# Antibody Fv variants against a TPR-containing zinc-dependent protease from Enterobacteriaceae

Target (possibly a single domain): MGSNNYDLARKTLQPLLSADPQNAWYLDLATDIDLGQKKTADAINRLKNAREIRTNPVLQLNLANAYLQGGQAAEAAQILNRYTFSYKDDSNGWDSAGAG

Starting Fv, with heavy (HC) and light (LC) chains each numbered sequentially: VH: QVQLVQSGAEVKKPGASVKVSCKASGYAFTFYDISWVRQAPGQGIEWMGWINPNSGNTNYAQKVQGRVTMTTDRSTSTAYMDLRSLRSDDTAVYYCARQKPKFGGGPSLSGGMDVWGQGTTVTVSS VL: DVVMTQSPLSLPVTLGQPASISCRSSQSFGEGQILKGLNWFQQRPGQSPRRLIYKLSLRDSGVPDRFSGSGSGTDFTLKISRVEAEDVGFYYCMQSFQEPHTFGGGTKVEIK

Modelled complex:
């Protein structure tokens, strides 16, 4: 794995995230870097504490993917089920929860 | 595993329509957009647009606007691209691809087209 | 629309040697390299495209670390540190910073 690309990306991101810690674009990039470096717990913790986590579908998706990477399929399913529950009944949504 | 499986090859005459399907599996279908692109023989890749399966919102490339309709069926986790008034220069391999949805009013930095279908060859000839 | 210009159009390489593909955009995508929606795709012969790199320099899961992306301003580069036989095919850059998303014209990598 070429971890220096992730390390450089994180070094560039850090001052931006420090200046604007709730910026959704920065949180999205931080998640990608964490998951690429297998720092799954860090990604989960950062996303759970994000101000927009309940209202931003991209951050919700990122959290679900982080849970799946960490082997926490039940937690991922809770997020996906909340999303599916917010819309018309969709027989596919529940069947897809095992795809992680 | 995340997978997109497309419908089979089509041969059409000019003036006809074609509807390509893209069945998703292995992920929460409504959480990602589906993009459509095409690749004419011996040529590069041309973006056609995307659909959000959750909202039904679409954005079509100007070159195909007015001739294309993108839809989804959430009960089958399937996206569709319907291209009308076919011309010979619509001959291409058509691909669906998954992408994160756009968020906020800022730049579109969502990850683009991380998983692709196998492609559907559409041939338009008289 | 943002025009993405790739070079070279054809890149014959020797197995085990490095390869470098350039992509240039017709406009800058804002401050900082990490906020650029610059992507790289590989299309092996007879296959659909596969994303290798997104957000300028992040490798997708399962992409070998011999692939790396970099760039600044309007100039971007995909590097393959040691070309393997399975790397033969076409490579495309794509900007996803603004719509319509636009691809470079492609670079054919082949073993000489």

All structures and binding outcomes here are computed predictions rather than measurements.

## CDR-H1, CDR-H3 and CDR-L1 contacts

When HC p.Tyr32Ile (CDR-H1) and LC p.Ile34Val (CDR-L1) are introduced into the starting Fv, predicted binding weakens. Originally, HC Tyr32 rests on target Leu61 and hydrogen-bonds to target Asn65, while LC Ile34 meets target Thr12 and Leu29. The variant cannot be placed reliably, so blaming the lost hydroxyl or shorter side chain is conjecture.

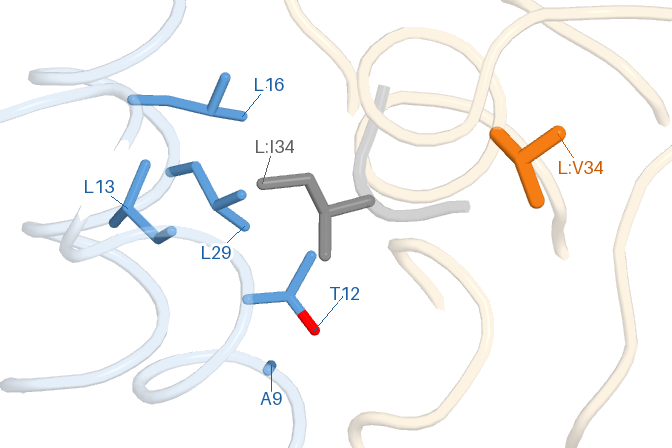
LC p.Ile34Val overlaid on the earlier pose near target Thr12 and Leu29, with the old side chain gray, the new orange and target residues blue. Throughout, dashed lines are the polar contacts of just the one model drawn; the text follows the consensus of the predictions, so the two can differ.

On computational assessment, HC p.Asn54Gly (CDR-H2) with HC p.Phe103Pro (CDR-H3) seems to help binding greatly. HC Gly54 forfeits a hydrogen bond to target Tyr87. However, where phenylalanine met only target Val58, HC Pro103 also fits against target Ala24, Trp25 and Asp28, and its backbone hydrogen-bonds to target Asn56. Proline's compact, rigid ring may seat the loop better in the shifted pose. This variant becomes the parent sequence.

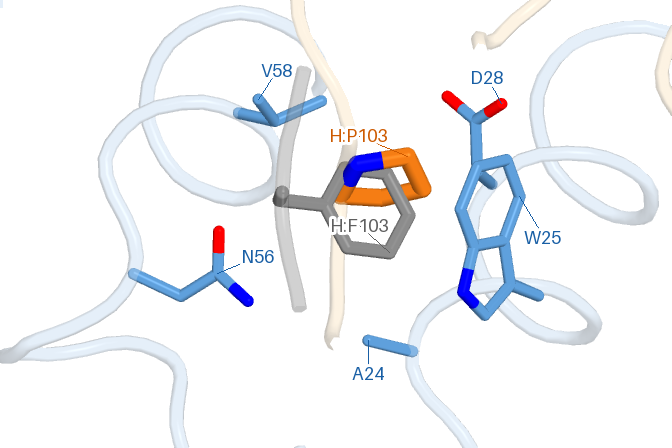
HC p.Phe103Pro with target Ala24, Trp25, Asp28, Asn56 and Val58.

With LC p.Gly32Tyr, p.Ile34Pro and p.Leu35Tyr included in CDR-L1, the binder is expected to far outbind the parent sequence. LC Tyr32 covers target Leu16 and Tyr26, where glycine only grazed the leucine. LC Tyr35 keeps its predecessor's contacts with target Thr12 and Leu29 and adds Ala9. LC position 34 stays uninvolved. The rings plausibly bury more of this largely nonpolar helical surface. All three mutations are carried forward.

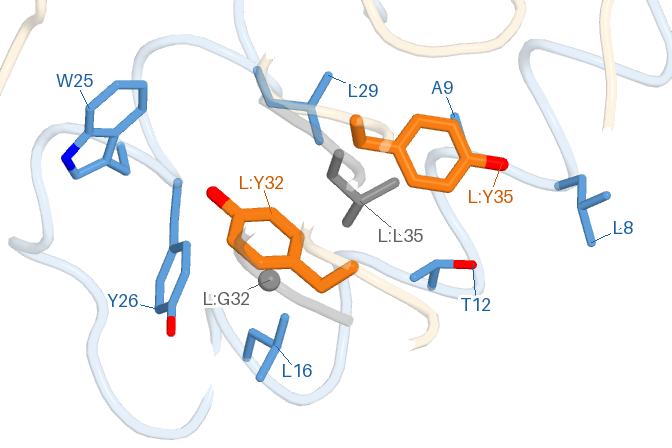
LC p.Leu35Tyr and p.Gly32Tyr with target Ala9, Thr12, Leu16, Tyr26 and Leu29.

If the binder acquires HC p.Gly54Asn (CDR-H2) plus HC p.Pro103Leu and p.Gly105Ser (CDR-H3), its complex is predicted to form far less readily. HC Asn54 returns to target Tyr87, but HC Leu103 loses target Ala24 and the bond to Asn56. HC Ser105 lacks glycine's backbone bond to target Trp25. Weaker anchoring of CDR-H3 probably outweighs the regained contact.

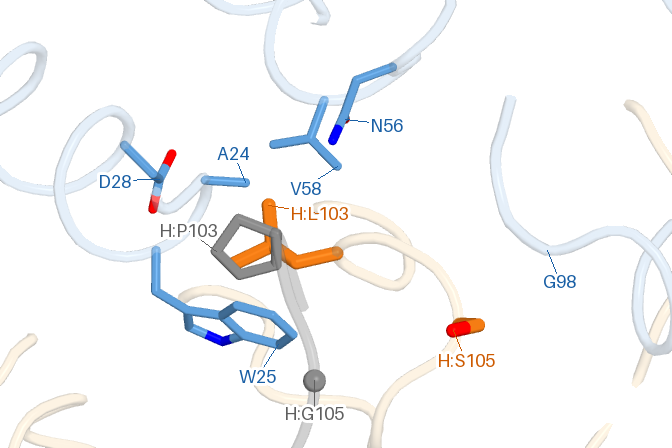
HC p.Pro103Leu and p.Gly105Ser with target Ala24, Trp25 and Asn56.

## CDR-L2 and neighbouring contacts

When HC p.Gly54His (CDR-H2), HC p.Gly105Leu (CDR-H3) and LC p.Leu58Arg (CDR-L2) are introduced, modelled binding weakens sharply. HC His54 reaches target Tyr83, and HC Leu105 preserves the backbone bond. LC Arg58 stays against target Tyr6 and adds a salt bridge to Asp32. Yet the binder moves, breaking the LC Lys55 bridge to target Asp28 and the LC Ser57 bond to target Asn5. The new charge pair may come at the expense of established ones.

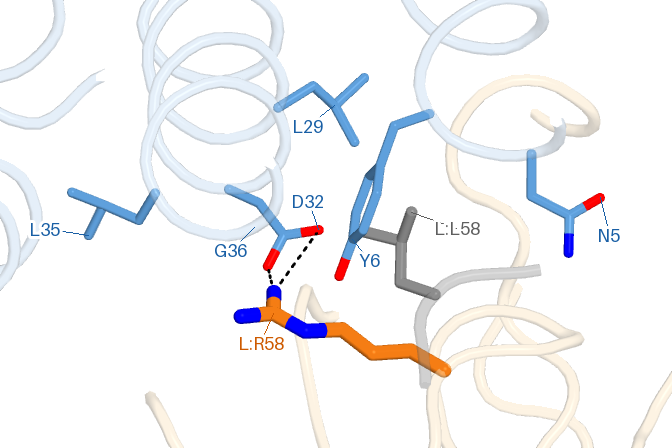
LC p.Leu58Arg with target Asn5, Tyr6 and Asp32.

In the computed complex, HC p.Phe31Leu (CDR-H1), HC p.Ser110Asn (CDR-H3) and LC p.Tyr54Gln (framework) together seem to hurt binding badly. HC Leu31 keeps target Leu61 and Tyr83 but loses Leu80, and LC Gln54 scarcely reaches target Asp32, which tyrosine covered. HC Asn110 retains serine's bond to target Asp28. Removing aromatic bulk may loosen the fit: the pose changes and HC Gly105 releases target Trp25.

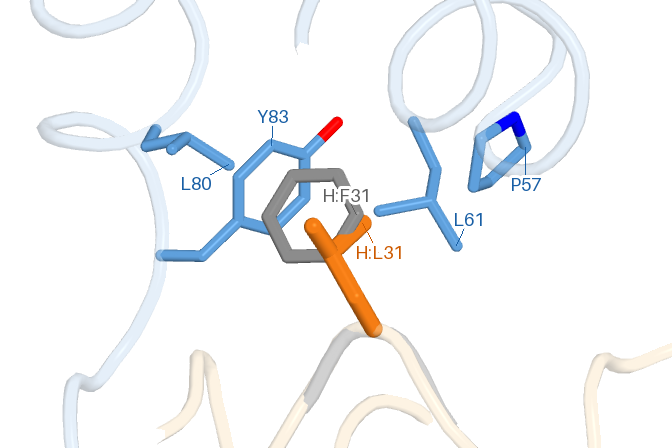
HC p.Phe31Leu, with the old binder overlaid on the new pose, near target Leu61, Leu80 and Tyr83.

With HC p.Leu109Tyr (CDR-H3), LC p.Arg59Leu (CDR-L2) and LC p.Phe97Leu (CDR-L3) included, the binder is predicted to outbind the parent sequence. None of these positions engages the target appreciably before or after, so their contacts do not explain the gain. The effect may be indirect, as HC Ser110 settles against target Trp25 and LC Ser57 against target Asn5. This variant is the new parent sequence.

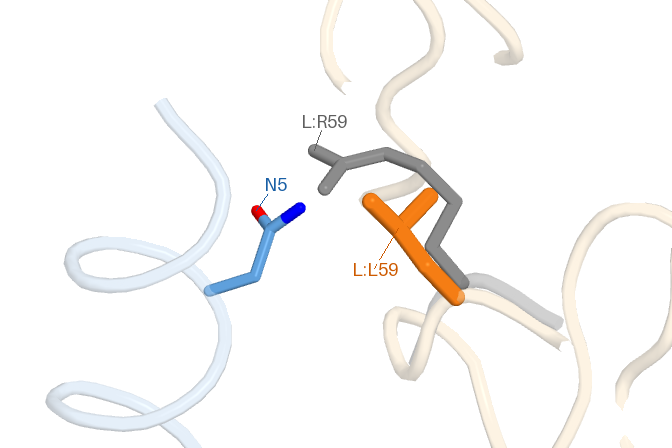
LC p.Arg59Leu near target Asn5.

If the binder acquires LC p.Tyr32Phe (CDR-L1) and LC p.Lys55Tyr (CDR-L2), its complex is expected to form much less readily. LC Phe32 keeps tyrosine's partners and adds target Leu13 and Leu29. LC Tyr55 hydrogen-bonds to target Asp28 but cannot replace lysine's salt bridges to Asp28 and Asp32. Leaving these helical aspartates without that countercharge is a likely cost, and the repositioned HC Ser110 also loses its bond to target Asp28.

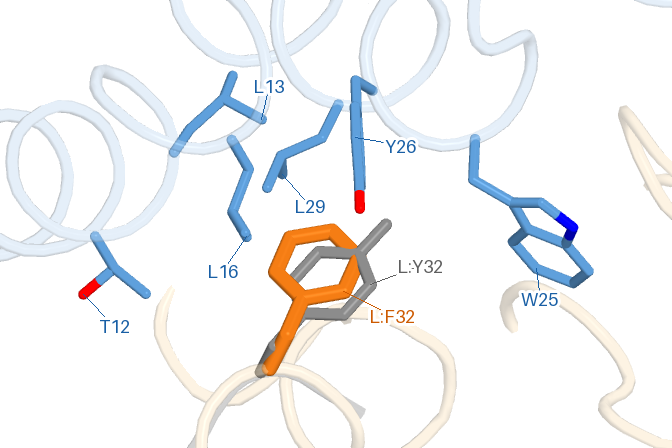
LC p.Tyr32Phe with target Leu13, Leu16, Tyr26 and Leu29.

When HC p.Tyr32Trp (CDR-H1), HC p.Gly104Pro (CDR-H3) and LC p.Ser57Ala (CDR-L2) are introduced, predicted binding falls steeply. HC Trp32 still meets target Leu61, while LC Ala57 largely gives up serine's hold on target Asn5. HC Pro104 gains contact with target Asn56, but flanking HC Pro103 and Gly105 lose their backbone bonds as the pose changes. A second proline may force an unsuitable loop shape.

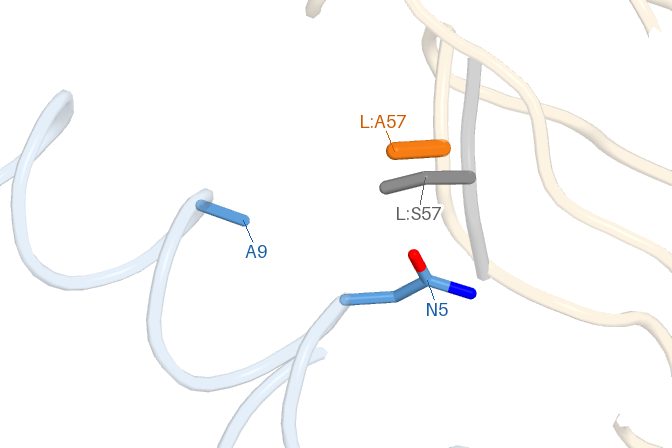
LC p.Ser57Ala with target Asn5 and Ala9.

## The loops around target Trp25

By computation, reverting HC p.Pro103Phe (CDR-H3) and LC p.Tyr32Gly (CDR-L1) seems to hurt binding severely. HC Phe103 touches the same surface as proline but lacks the bond to target Asn56, and HC Gly105 and Ser110 lose their hydrogen bonds too. LC Gly32 leaves target Leu16 and Tyr26 uncovered. Either change could be responsible.

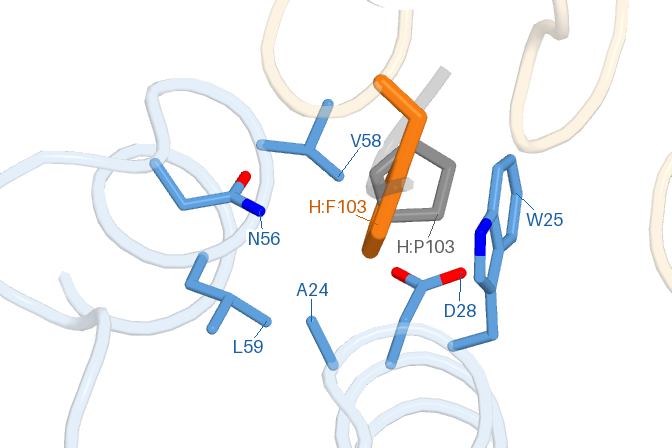
HC p.Pro103Phe with target Ala24, Trp25, Asp28, Asn56 and Val58.

With HC p.Gly105Tyr (CDR-H3), LC p.Tyr35Ser (CDR-L1) and LC p.Leu59Asp (CDR-L2) included, the binder is expected to fall far short of the parent sequence. HC Tyr105 keeps the backbone bond, and LC Asp59 gains hydrogen bonds to target Tyr6. In the altered pose, however, LC Ser35 abandons target Ala9, Thr12 and Leu29. The added polar contacts apparently cannot repay that lost packing.

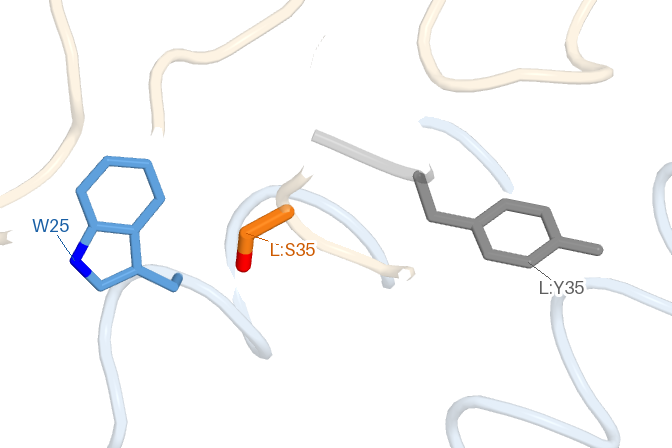
LC p.Tyr35Ser, with the old binder overlaid on the new pose, near target Trp25.

If the binder acquires HC p.Pro103Leu (CDR-H3) and LC p.Tyr32Asn (CDR-L1), the modelled complex forms far less readily. HC Leu103 preserves proline's packing partners, yet the backbone bonds to target Asn56 and Trp25 disappear again. The small, polar LC Asn32 only brushes target Leu16. Hydrophobicity alone at HC position 103 seems insufficient to hold the loop in place.

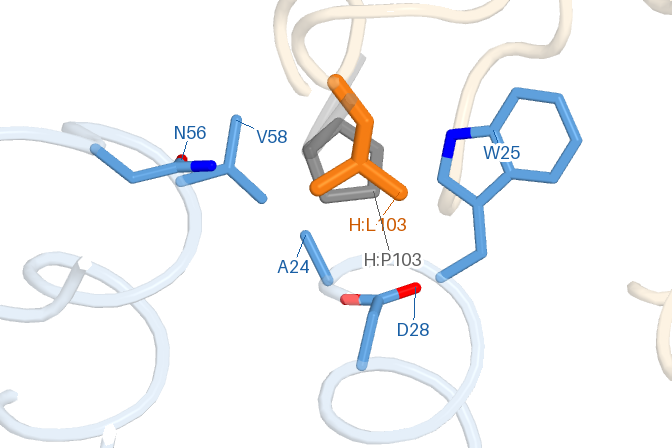
HC p.Pro103Leu with target Ala24, Trp25, Asp28, Asn56 and Val58.

When HC p.Ser55Pro (CDR-H2) and LC p.Tyr35Asn (CDR-L1) are introduced, predicted binding weakens. HC Pro55 gains contact with target Tyr87. LC Asn35 keeps target Leu29 but trades Ala9 and Thr12 for a bond to the Trp25 backbone. LC Tyr32 also disengages, and LC Pro34 partly takes its place, suggesting that the two tyrosines support a shared loop arrangement.

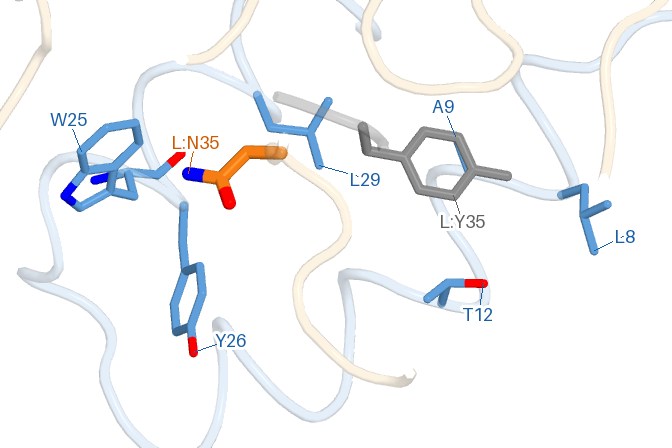
LC p.Tyr35Asn with target Ala9, Thr12, Trp25 and Leu29.

On computational assessment, HC p.Pro103Val and p.Ser110Lys (CDR-H3) with LC p.Leu58Tyr (CDR-L2) seem to hurt binding greatly. The mutations replace the proline anchor, the serine bonded to target Asp28 and the leucine against target Tyr6. No dependable pose emerges, so the cause remains unresolved.

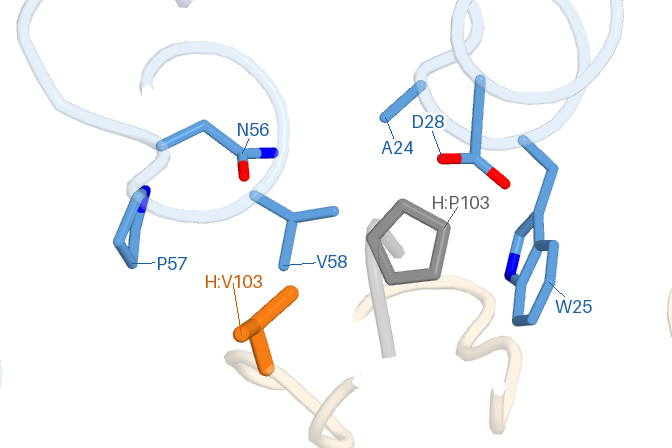
HC p.Pro103Val overlaid on the earlier pose near target Trp25, Asn56 and Val58.

With HC p.Lys100Leu, p.Lys102Arg and p.Tyr109Glu included in CDR-H3, the binder is predicted to underperform the parent sequence by a wide margin. HC Lys100 pairs with target Asp28, lies against Leu61 and hydrogen-bonds to Asn62, whereas the other two positions are peripheral. No replacement holds a steady contact, and the displaced loop loses much of its grip on target Trp25. Removing that lysine's charge is the likeliest cause.

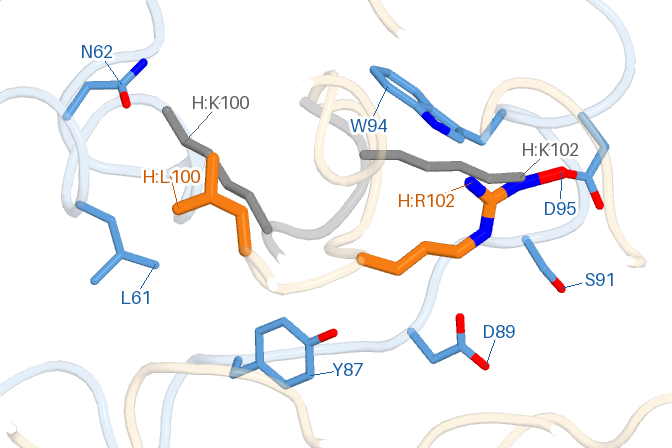
HC p.Lys100Leu and p.Lys102Arg with target Leu61, Asn62, Asp89 and Asp95.

If the binder acquires HC p.Gly105Asp (CDR-H3) and LC p.Tyr54Met (framework), its complex is expected to form about as readily. HC Asp105 preserves the bond to target Trp25, which uses only its backbone, and LC Met54 covers target Asp32 as tyrosine did. Both positions appear to tolerate some change, though neither mutation is carried forward.

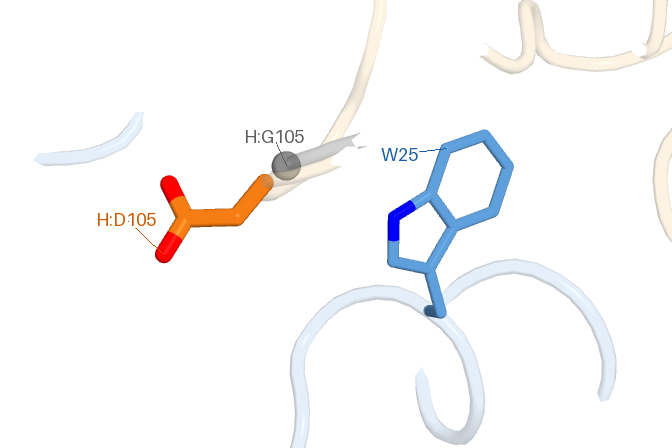
HC p.Gly105Asp with target Trp25.

## The complete interface

The best variant combines HC p.Asn54Gly, p.Phe103Pro and p.Leu109Tyr with LC p.Gly32Tyr, p.Ile34Pro, p.Leu35Tyr, p.Arg59Leu and p.Phe97Leu. Its interface is modelled with confidence, and its predicted binding far exceeds that of the starting Fv.

Final sequence: VH: QVQLVQSGAEVKKPGASVKVSCKASGYAFTFYDISWVRQAPGQGIEWMGWINPGSGNTNYAQKVQGRVTMTTDRSTSTAYMDLRSLRSDDTAVYYCARQKPKPGGGPSYSGGMDVWGQGTTVTVSS VL: DVVMTQSPLSLPVTLGQPASISCRSSQSFGEYQPYKGLNWFQQRPGQSPRRLIYKLSLLDSGVPDRFSGSGSGTDFTLKISRVEAEDVGFYYCMQSLQEPHTFGGGTKVEIK

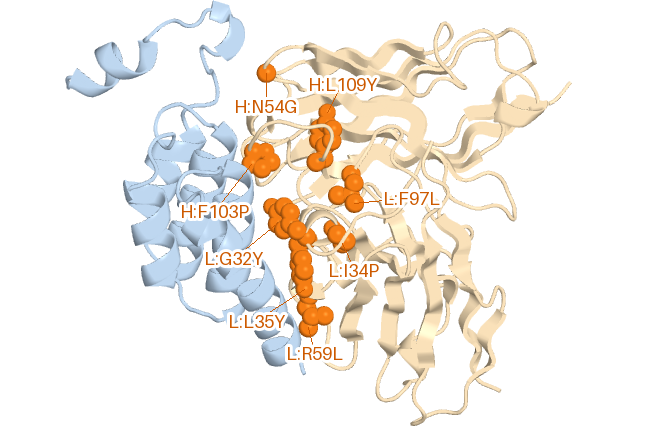
The final complex, with the target pale blue, the binder pale orange and side chains that differ from the start as orange spheres.

Because mutations always come in groups, individual contributions are inferred. The predictions favor a CDR-H3 seated against target Trp25, with proline at HC 103 and backbone hydrogen bonds to target Asn56 and Trp25. They favor large aromatic side chains, here tyrosines, at LC 32 and 35 over the helical patch of target Ala9, Thr12, Leu16, Tyr26 and Leu29. Lysines at HC 100 and LC 55, assisted by HC Ser110, suit the acidic target Asp28 and Asp32. HC Phe31 and Tyr32 cover target Leu61, while LC Ser57 and Leu58 hold target Asn5 and Tyr6.

The predictions disfavor replacing HC Pro103, placing another proline directly after it, shrinking the CDR-L1 tyrosines or neutralizing either lysine. New contacts at the edges generally do not compensate for disturbing this core.